User: The target is a DUF4325 domain-containing protein from Enterococcus.

Target sequence: MEERLYISELIKSDLAVSSEKASIVFNKLQKNLKLNVSTIIDFSGIKSLTTAFLNVAIGELYRYEKKDTLNKYISIDVSTLSKLQIDKVKMVMDNSRTKYNSELKKKIDEVTLHGETD

Starting minibinder: SKLNGNPTGAQRIRINILRRQIAMFSWDLKFTKIDLKELEELGAPQKEIKKTKRRVKVLEEVIEMLKKKLEEELQ

Every structure and binding outcome discussed here is a computational prediction, not a measurement.

Can you tell me whether D35R+V62I in the binder improves or worsens binding?

Expert: It greatly worsens predicted binding. On the binder's first helix, D35 rests against target T50, hydrogen-bonds to T51's backbone and side chain, and forms a salt bridge with K88. On its second, V62 touches target L104 and I108. The mutant has no reliable placement. Arginine may repel K88, but the two changes cannot be separated.

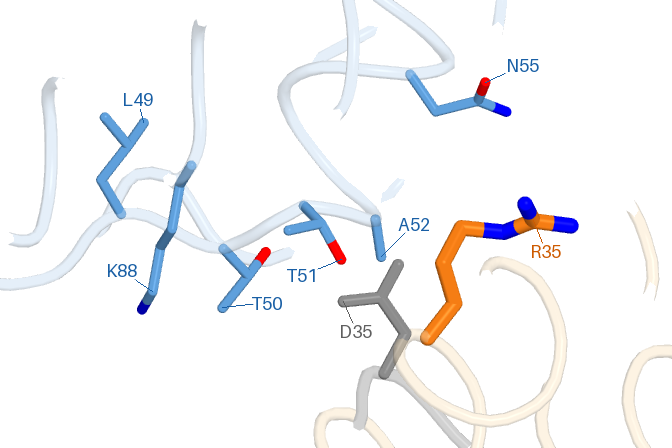
D35R near target T50, T51 and K88, with the old side chain gray, the new one orange and target residues blue. Only one of the repeated predictions is pictured each time, with dashes for its possible hydrogen bonds; the text follows the consensus of the predictions, so the two can differ.

User: Any binding benefit from D35N?

Expert: None, it's a predicted liability. Asparagine still touches target T50 and hydrogen-bonds to T51, but loses the backbone bond and trades the K88 salt bridge for a hydrogen bond. Its shape resembles aspartate's, so the charged carboxylate probably matters.

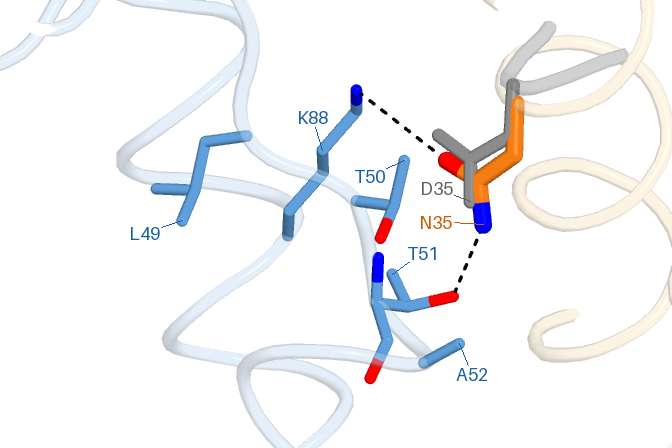
D35N beside target T50, T51 and K88.

User: Is D28F+D35T a stronger binder than the starting design?

Expert: No, it is predicted to be far weaker, with no dependable bound structure. A bulky ring replaces D28 next to target M91, while threonine lacks the charge that pairs D35 with target K88. Either change could contribute.

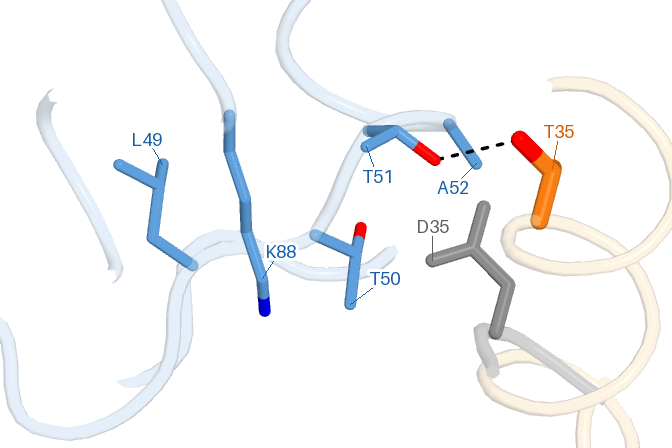
D35T with target T50, T51 and K88.

User: Should F31I+R54A be considered a downgrade from the start?

Expert: No, a predicted upgrade, and it becomes the current lead. Isoleucine keeps the ring's contacts with target T51, D87, K88 and M91, giving up L84. Alanine loses R54's hydrogen bonds to the target backbone at V111, T112 and L113, and lies against G115 and E116. A smaller hydrophobic residue may fit position 31 better, though neither change is tested alone.

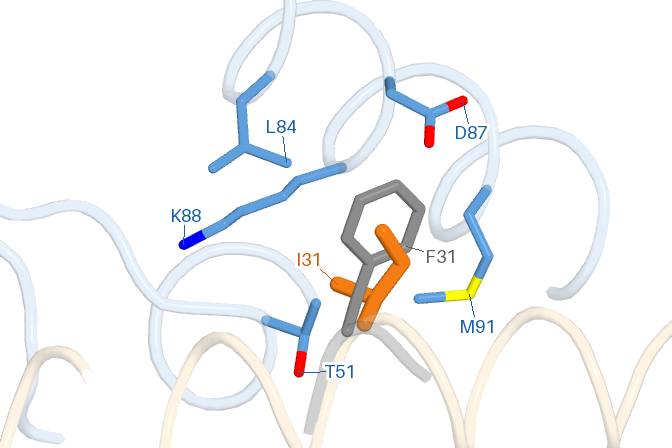
F31I among target T51, L84, D87, K88 and M91.

User: Suppose M24S+K51Y is introduced into the current lead. What happens to binding?

Expert: It is expected to weaken. Serine exchanges M24's packing against target D94 and N95 for hydrogen bonds to N95 and N101. Tyrosine settles against target T112 and E116, where K51 only grazes the surface, and binder R55 loses target I108. The new contacts may not repay the lost packing.

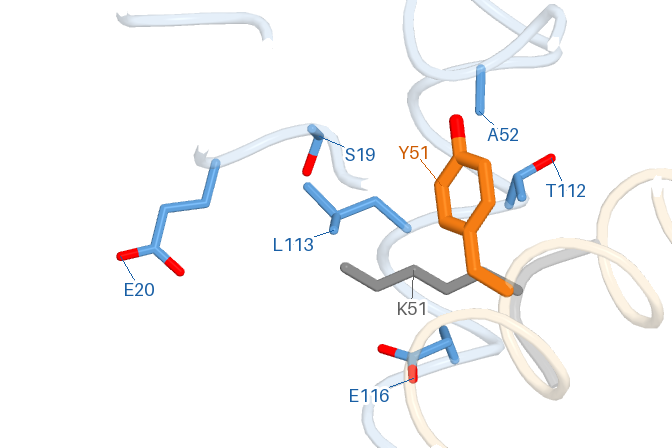
K51Y near target E20, T112 and E116.

User: Verdict on D28Q?

Expert: Detrimental, as modelled. Glutamine keeps aspartate's contact with target M91 and adds a hydrogen bond to N95. However, binder M24 loses target D94 and N95, and binder W27 loses D87, suggesting that the longer side chain unsettles its neighbours.

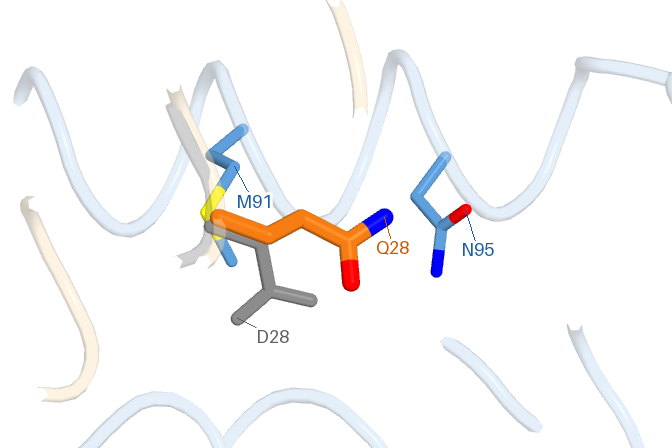
D28Q beside target M91 and N95.

User: Does E38D+K47H improve or worsen binding?

Expert: It worsens predicted binding. Salt bridges from binder E38 to target K88 and from binder K47 to target E20 both disappear. Aspartate keeps its charge but seems too short, while the mostly neutral histidine finds no lasting partner.

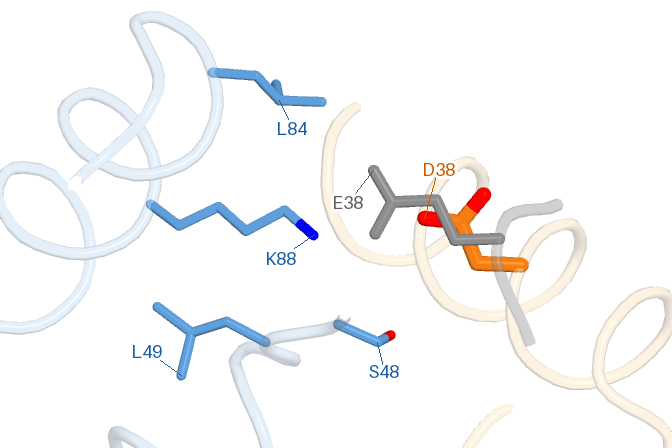
E38D near target L84 and K88.

User: Any benefit from D35N+E48K?

Expert: None, it's a large predicted liability, leaving the binding arrangement uncertain. D35N again removes the charge facing target K88. Binder E48 touches target S18 near the negative E20, so lysine might look attractive there, yet it does not rescue this mutant.

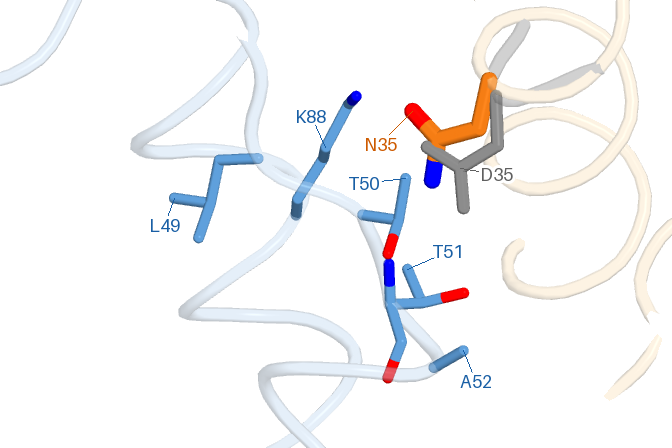
D35N laid onto the earlier design's pose, near target T50, T51 and K88.

User: Is the R55V mutant stronger than the current lead?

Expert: No, weaker in the prediction. Arginine lies along target I108 and T112 and pairs with D109. Valine touches target V111 and T112 but cannot form that salt bridge, which plausibly explains the decline. Contacts also shift elsewhere, with binder R20 and Q21 losing interactions with target Y100.

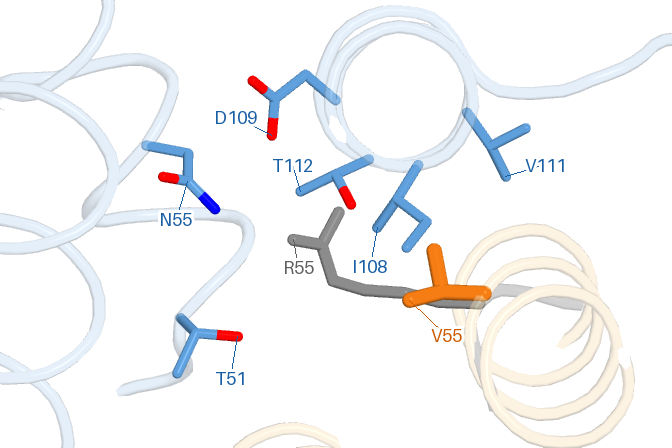
R55V among target I108, D109, V111 and T112.

User: Would L39I+M65R count as a downgrade?

Expert: Yes, a computed downgrade. L39 touches target V17 and T50, whereas isoleucine keeps only V17. M65 just brushes target L104, and arginine brings a positive charge near target K107. Lost packing and repulsion may both play a part.

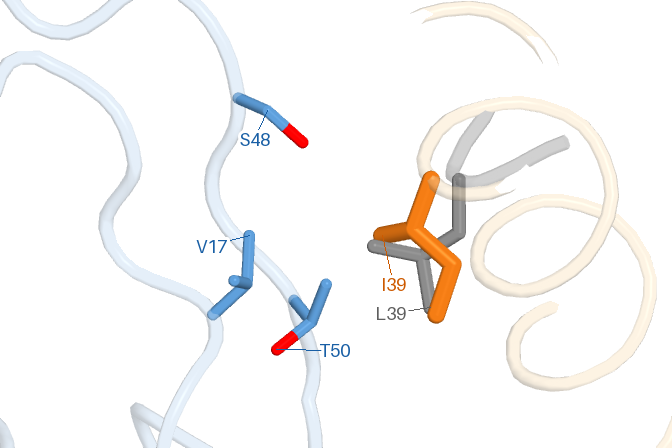
L39I with target V17, S48 and T50.

User: What would happen to binding with I31M+E48S?

Expert: It would probably weaken, according to the model. Flexible methionine keeps target K88 and M91 and reaches L84, but loses T51 and D87. Serine removes the like-charge pairing with target E20, along with the contact to S18, and binder K47 loses its bridge to E20. Either site could be responsible.

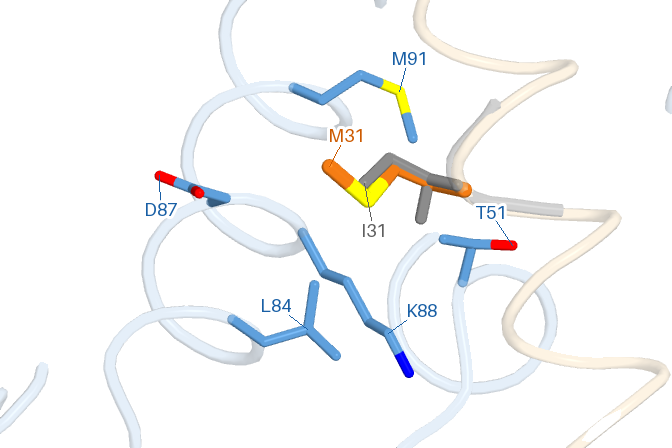
I31M among target T51, L84, D87, K88 and M91.

User: Verdict on E38Q?

Expert: Predicted to be detrimental. Glutamine has glutamate's reach, but offers target K88 a hydrogen bond in place of a salt bridge. Taken with the mutant containing E38D, this suggests that the position needs both charge and length.

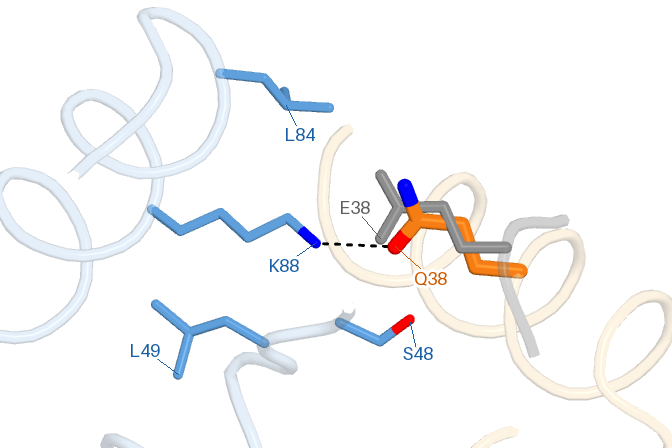
E38Q near target L84 and K88.

User: Can you tell me whether K51R+L59I improves or worsens binding?

Expert: It improves predicted binding, and both changes join the current lead. Where lysine makes only glancing contact, arginine forms a salt bridge with target E20 and touches G115. Position 59 stays against target I108. Binder Q21 also gains a hydrogen bond to target N101, while some packing elsewhere is lost. The new bridge is a plausible cause, but its effect isn't isolated.

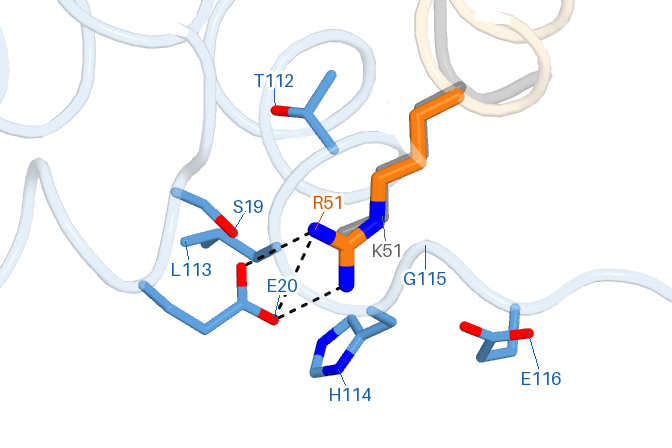
K51R near target E20, T112 and G115.

User: Any binding benefit from D35G+E38P?

Expert: None. The predicted loss is large, and the mutant cannot be placed with confidence. Both acids that pair with target K88 are gone, including the one bonded to T51. Glycine and proline also tend to destabilize helices, which may compound the damage.

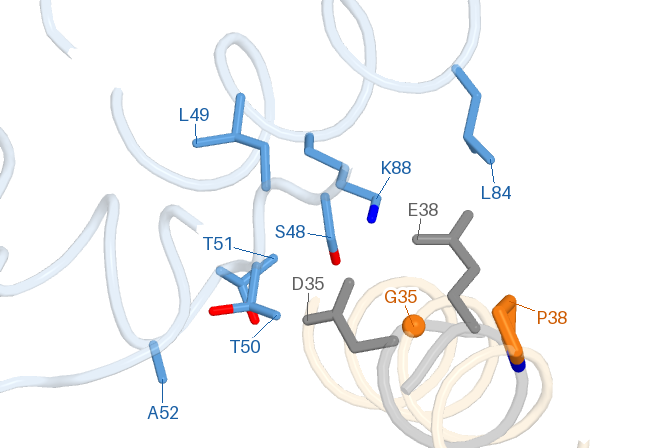
D35G+E38P laid onto the earlier design's pose, near target T50, T51 and K88.

User: Is I31L a stronger binder than the current lead?

Expert: Yes, it is predicted to be stronger, so the change is kept. Isoleucine here touches target T51, K88 and M91, and leucine trades T51 for D87. Binder W27 gains packing and a hydrogen bond with target D87, and binder T32 now bonds to target T51. Moving the branch point away from the backbone may help these neighbours settle.

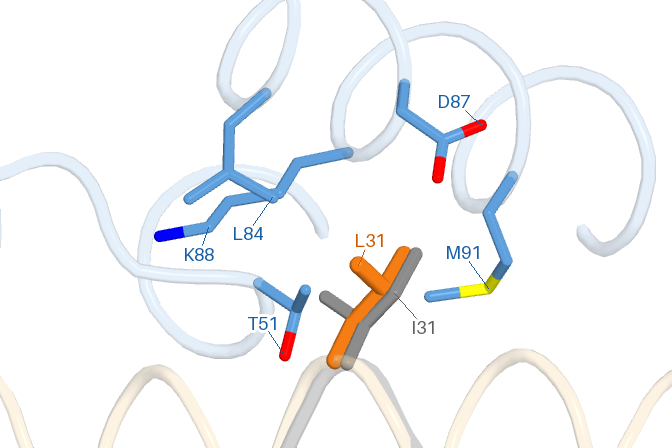
I31L among target T51, D87, K88 and M91.

User: Should F25Y+V58L be considered a downgrade?

Expert: Yes, a predicted downgrade. Tyrosine keeps F25's contacts with target L104 and I108 but loses N101. Leucine touches target I108 and V111, as valine does, and binder T32 loses its bond to target T51. Extra bulk may shift the fit, though the contacts don't show which change matters.

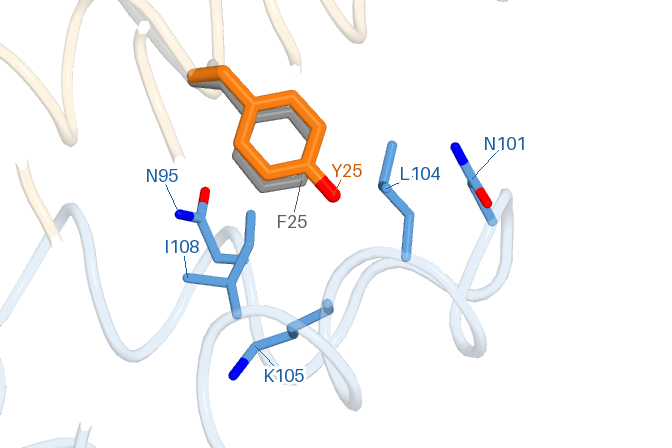
F25Y beside target N101, L104 and I108.

User: Suppose F25S+W27Y is introduced. What happens to binding?

Expert: It is expected to weaken. Little serine loses F25's hold on target N101, L104 and I108. Tyrosine keeps only target M91, giving up tryptophan's contacts with D87 and K90, including the hydrogen bond to D87. Both substitutions probably leave less surface buried.

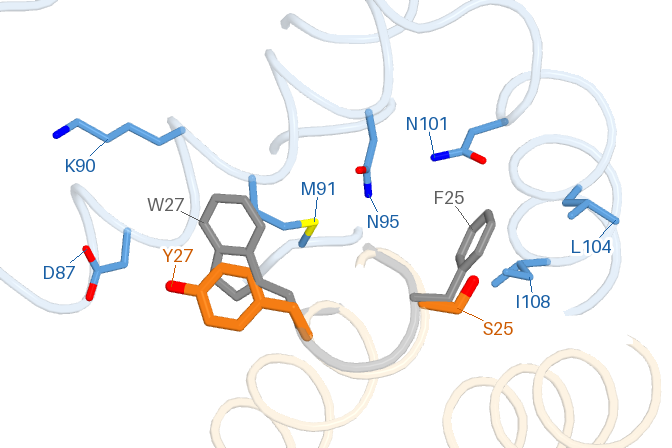
F25S+W27Y with target D87, K90, M91, N101, L104 and I108.

User: Which design is best overall, and what does this target want from a binder?

Expert: The best carries F31L+K51R+R54A+L59I and is predicted to bind far better than the start.

Final sequence: SKLNGNPTGAQRIRINILRRQIAMFSWDLKLTKIDLKELEELGAPQKEIKRTKARVKVIEEVIEMLKKKLEEELQ

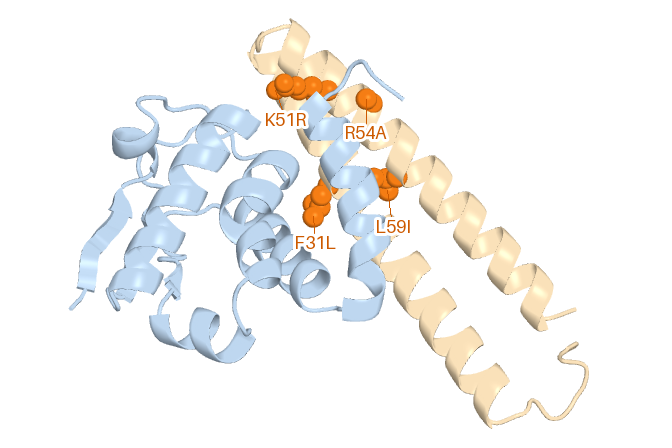
The final complex, with the target pale blue, the binder pale orange and side chains that differ from the start as orange spheres.

The predictions favor an acidic anchor on the binder's first helix, with D35 bonded to target T51 and both D35 and E38 paired with target K88. Nearby, they favor a branched hydrophobic residue at binder position 31, leucine being the best tried. On the second helix, they favor R55 reaching target D109.

With less certainty, since the evidence comes from paired changes, they favor binder K47 and R51 facing target E20, F25 against target L104 and I108, and W27 over target D87, K90 and M91. The same holds for the nonpolar binder residues M24, against target D94 and N95, and L39, against target V17 and T50.

The predictions argue against neutralizing the anchoring acids, putting glutamine at 28 or replacing R55 with valine. More tentatively, they disfavor shortening E38, shrinking the aromatics at 25 and 27, placing positive charge near target K107, and putting glycine or proline in the anchor.